A cysteine sits among the strands of this site on serine acetyltransferase from Chitinophagaceae, with hydrophobic side chains nearby and polar loops around them. The binder is a helical minibinder of 75 residues. All structures and outcomes here come from computation, and none has been measured.

Target: MEIPWKIEAGKGLRVYHGQALVINPGTVIGANCTLRQSTTIGNKQSANGAFGEGKSPVIGNNVDVGSNVCIIGDIIVGNNVVIGAGTIVVKDVPDDSVIVGNPARIVRPRTDKLDQSI

Starting binder: QSARYYIDELLRRARELDRNGNFDDEDMREAVESMIDFLEYVKSSDFYSDEQLLQIYRQFSSYLEQFAALLAAQQ

This is the structural model for those sequences.
């Protein structure tokens, strides 16, 4: 049995130092996203406890994900989001946000719509 | 499996933190509870290799240490 990395990813996905990536099946990733090392994207145990029936995150376009990030649950990360290294994201993130820290906080709007090597 | 033992250890630590933590910050509580929910999914699933389980252990062990330190600093 291979690792169940059945994900849908848009064009332009960049993976920097892709060691230790763990991405659950069913994850959706939009276009022009960046993933870095030691990041986990996962679902939760379903509310009813049904085997294999967790919902995975949906990640929009132009999302820049730092290293050691964890994105968990039936959540939507919007377009043009920056997630700082080491952040645990467990709630929806609006478009055009910079979110960092633990507990995660939106610290400022992201003021450009393009991935700027951030 | 020894790798699955590490997931059980993470769950024990996370549940203890959730039970004993006096979270002033509801977002911290939600993060810890979401980590527990993910780890329960991992435990119930056959999808993860031993290498992936060990990586989850290392990453989440670090997160739990951070949250424990933050809670201690609230005292």

The binder's F60 and Y63 rest on that cysteine, target C70. Its second and third helices supply most of the interface, while its D25, D27 and E30 form salt bridges with target K91 and R105. Each trial puts substitutions into the parent, the best design so far, and is compared with it.

Trial 1, Q52E/L70M, leaves predicted affinity essentially unchanged. In the third helix, glutamate lies against target V22 just as the similarly shaped glutamine does, and methionine, like leucine, only grazes target N102. The starting design remains the parent.

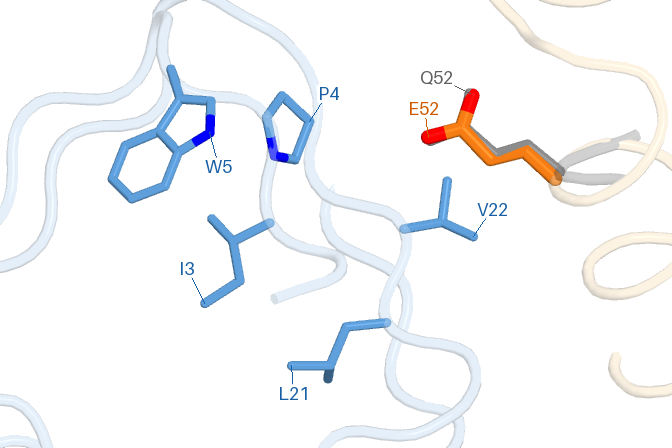
Q52E near target W5 and V22, with the old side chain gray, the new one orange and target residues blue. The close-ups each come from a single predicted structure, whose polar contacts are dashed; some don't hold up in repeat predictions, and the text doesn't count them.

Trial 2, Y41F/F60Y, is predicted to weaken binding greatly. In the parent, Y41 of the second helix lies against target N24, N43, K44 and Q45, and F60 of the third covers target C70. One ring loses a hydroxyl and the other gains one, but the variant has no reliable pose to show which matters.

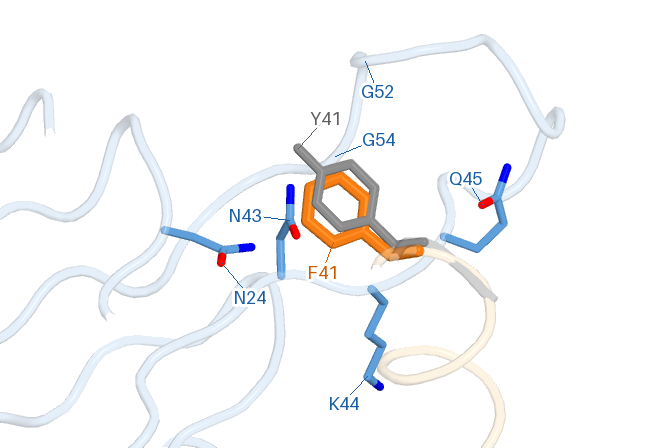
Y41F, laid onto the parent's pose, near target N24, N43, K44 and Q45.

With S34A/D37G in trial 3, predicted affinity increases. Both second-helix positions give up contact with target K44, a hydrogen bond from serine and packing from aspartate. Alanine still meets target V90, and glycine keeps the backbone-to-backbone hydrogen bond with target Q45. Smaller residues may let the helix settle more comfortably, though neither can be credited separately. This becomes the parent.

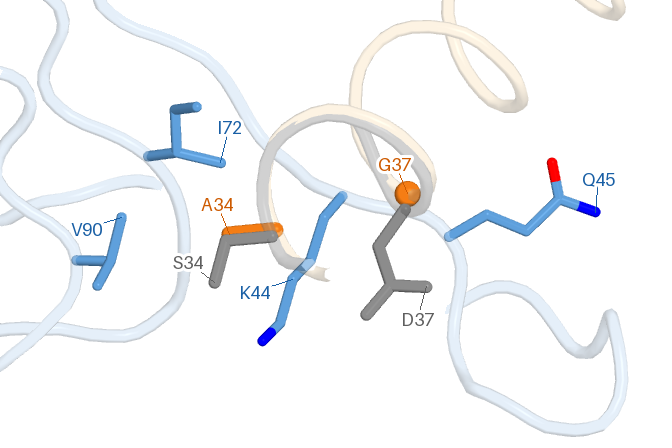
S34A/D37G beside target K44, Q45, I72 and V90.

Trial 4 tries A34V/F47L, and predicted affinity decreases. Valine reaches target I72 as well as V90, but in the binder's loop, leucine keeps only target P25 where phenylalanine also touches target W5. The lost ring contact could be responsible, as could a branched side chain that helices generally disfavor.

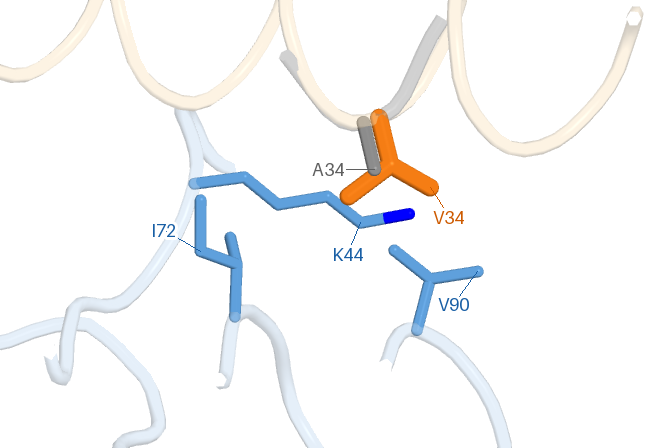
A34V near target K44, I72 and V90.

G37N/Q55H, in trial 5, is predicted to weaken binding sharply. Asparagine leans on target K44, but the backbone bond to target Q45 disappears. In the third helix, histidine stays against target A20 without glutamine's hydrogen bond to target S38. Either missing bond may contribute.

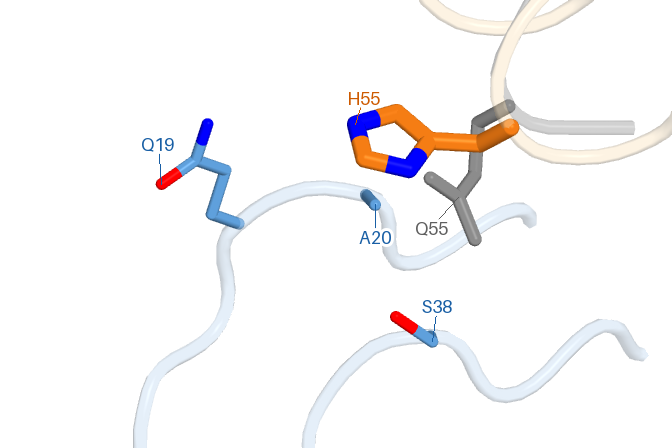
Q55H near target Q19, A20 and S38.

For D25W/Y63I in trial 6, predicted affinity falls steeply. Tryptophan finds no stable partner, and both D25 and D27 lose their salt bridges to target R105. Isoleucine retains target I88 but loses tyrosine's packing on target C70 and its hydrogen bond to the backbone of target N68. A few new packing contacts elsewhere apparently cannot compensate.

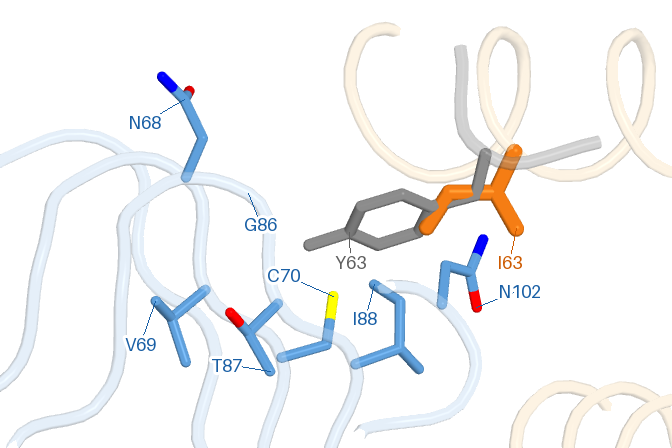
Y63I near target N68, C70 and I88.

Trial 7, A31T/F67I, is predicted to strengthen binding. Alanine 31 hardly reaches target V90, whereas threonine packs against target I88. Isoleucine 67 only brushes I88, where phenylalanine rests on both it and target N102. Binder M35 also leaves I88, and binder Y41 gains a hydrogen bond to target N43. The gain may come from rearranged packing around I88 or from that new bond. Both substitutions join S34A/D37G in the new parent.

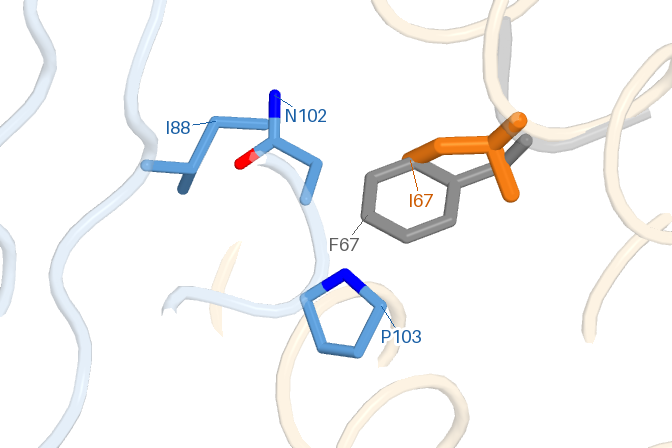
F67I near target I88, N102 and P103.

Predicted affinity for E51I/Q66N, trial 8, decreases. Position 51 goes from no lasting contact to a faint one with target E2. Asparagine, one carbon shorter than glutamine, loses the hydrogen bond to target N102, which suggests that reach matters at 66. Binder Y41 also loses its bond to target N43.

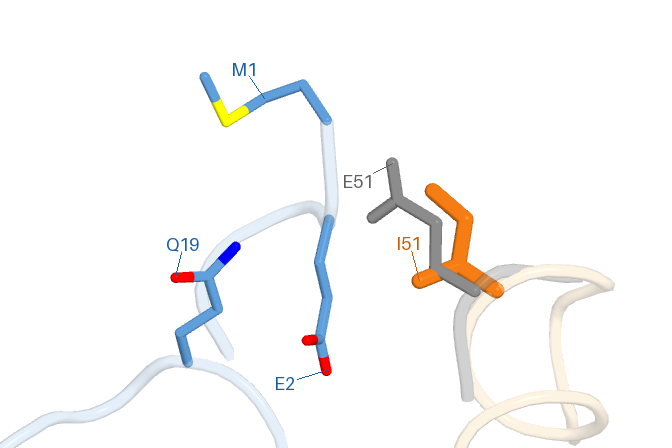
E51I near target M1, E2 and Q19.

Q59N/F60L in trial 9 brings a large decrease in predicted affinity. Glutamine hydrogen-bonds to target T40 and the backbones of target S38 and V69, and the shorter asparagine misses V69. Leucine scarcely touches target C70, so both neighbors seem to fall short of the target's surface. The bond from binder Y41 to target N43 goes too.

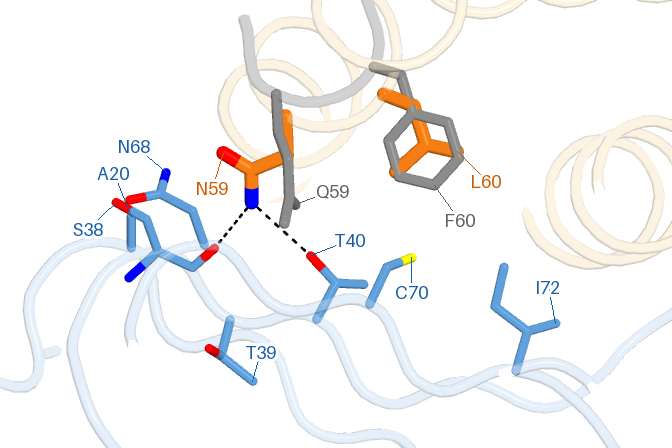
Q59N/F60L near target S38, T40, C70 and I72.

Trial 10, G37A/F60Y, is predicted to weaken binding severely. No dependable pose emerges, so the fate of the parent's contacts with target Q45 and C70 is unknown. F60Y is shared with trial 2, which hints that a polar hydroxyl fits poorly beside the cysteine.

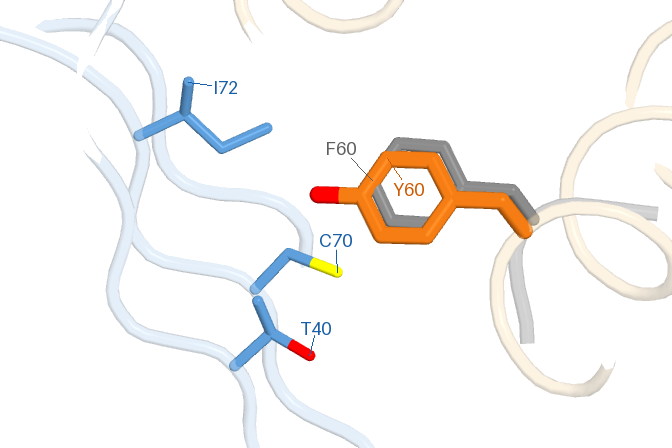
F60Y near target T40, C70 and I72.

With G37F/Y48F in trial 11, predicted affinity decreases. Phenylalanine 37 packs against target K44 and A47 and keeps the backbone bond to target Q45, so a large residue can fit there. In the binder's loop, phenylalanine 48 keeps target V22 but lacks the hydroxyl that bonds to target N24. Binder Y41 switches its hydrogen bond from target N43 to N24, perhaps an incomplete replacement.

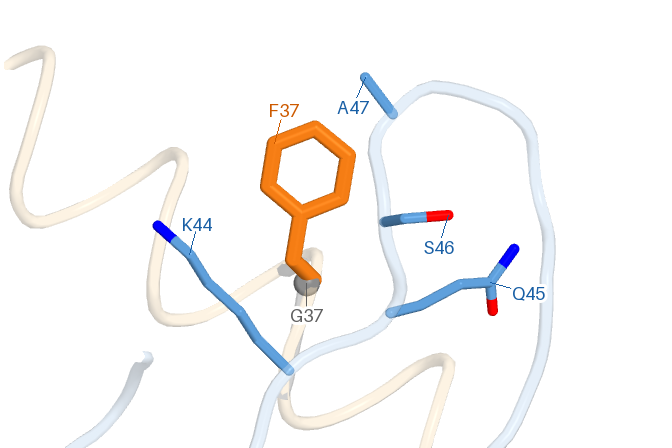
G37F beside target K44, Q45 and A47.

Trial 12, E30F/Y63V, is predicted to weaken binding. Phenylalanine trades the salt bridge with target K91 for packing on that lysine and target V90. Valine holds target I88 but loses tyrosine's packing on target C70 and its hydrogen bonds to the target backbone at N68 and C70. As in trial 6, a short aliphatic residue seems to do only part of tyrosine's job.

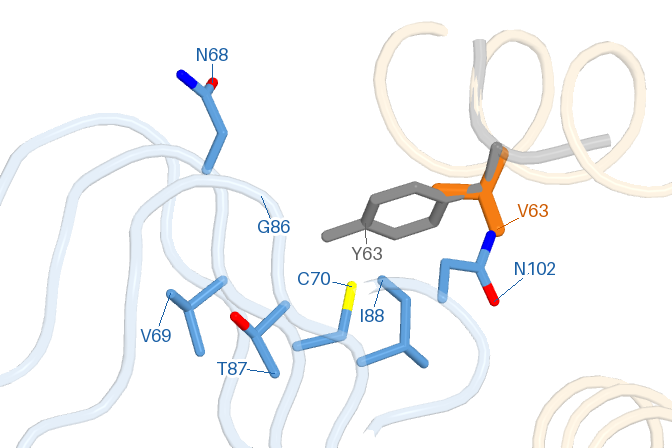
Y63V near target N68, C70 and I88.

D25Q/E40H, in trial 13, lowers predicted affinity. Neutral glutamine cannot form a salt bridge with target R105, and binder D27 again loses its own, suggesting that the two aspartates hold the arginine together. Histidine makes fuller contact with target Q45 than glutamate does, while binder Y41 moves its bond from target N43 to N24.

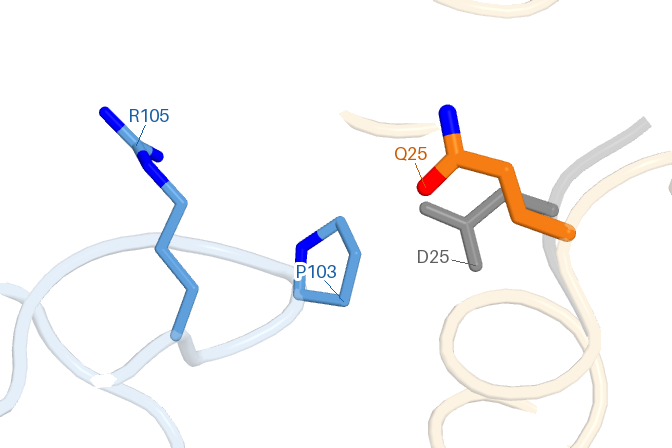
D25Q near target P103 and R105.

For Y48F/Q52L in trial 14, predicted affinity drops sharply. Position 48 again loses its hydrogen bond to target N24, with the same switch by binder Y41, and now both substituted residues barely reach target V22. That loosened packing may explain why the drop exceeds that of trial 11, although leucine would ordinarily suit a valine partner.

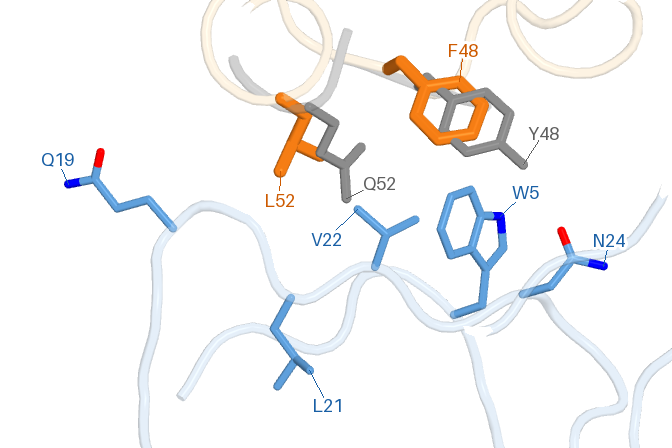
Y48F/Q52L near target W5, V22 and N24.

Trial 15, G37P/F60Y, is predicted to weaken binding greatly. Again there is no trustworthy pose to compare with the parent's contacts at target Q45 and C70. Proline lacks an amide hydrogen and tends to distort helices, but F60Y is the common thread among the variants whose placement is uncertain.

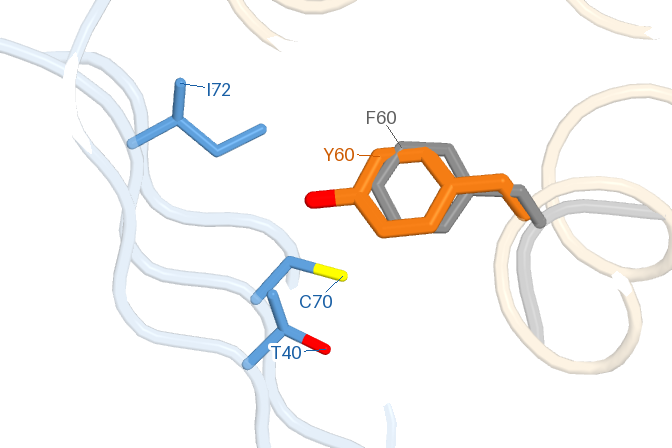
F60Y beside target T40, C70 and I72.

With M28Y/E30K in trial 16, predicted affinity decreases by a wide margin. Tyrosine keeps target P103 but loses methionine's contact with target N102. Lysine removes the salt bridge with target K91 and puts a like charge nearby, a plausible source of repulsion. Binder Y41 also comes away from target K44, despite a few contacts gained elsewhere.

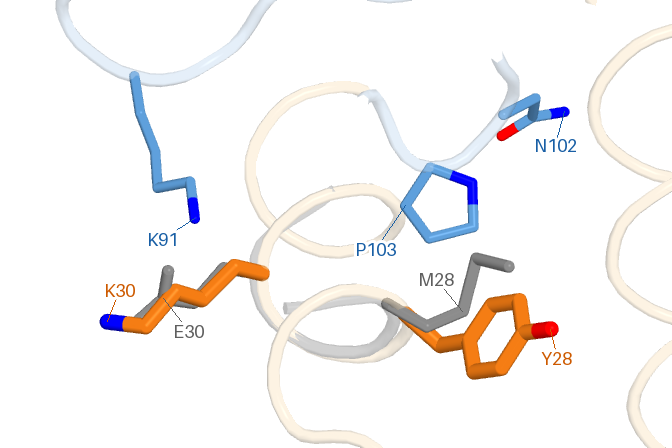
M28Y/E30K near target K91, N102 and P103.

The best design overall is the one from trial 7, carrying A31T/S34A/D37G/F67I. It has a confidently modelled interface and is predicted to bind much more strongly than the starting design.

Final binder: QSARYYIDELLRRARELDRNGNFDDEDMRETVEAMIGFLEYVKSSDFYSDEQLLQIYRQFSSYLEQIAALLAAQQ

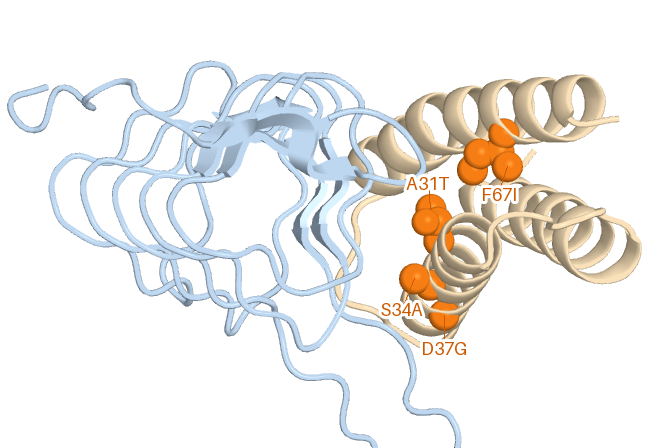
The final complex, with the target pale blue, the binder pale orange and side chains that differ from the start as orange spheres.

Since substitutions come in pairs, what this target wants at any single position is an inference. At the center, the predictions favor binder F60 on target C70, flanked by Q59 and Y63, which are long enough to hydrogen-bond to the target's backbone. Binder F38, never varied, packs on target T40, G42 and I72. Along the target's loops, the favored residues are Y41 at target N43, F47 at target P25, Y48 at target V22 and N24, and Q66 at target N102. At the charged edge, they are the acidic D25, D27 and E30 facing target K91 and R105, with M28 on target P103.

The predictions also favor two combinations: small residues at binder positions 34 and 37, and threonine at 31 with isoleucine at 67. They argue against tyrosine at 60, shortening 59, 60, 63 or 66, removing the hydroxyl at 48, and neutralizing or reversing the acidic patch. Extra packing repeatedly fails to raise predicted affinity when hydrogen bonds or salt bridges are lost along with it.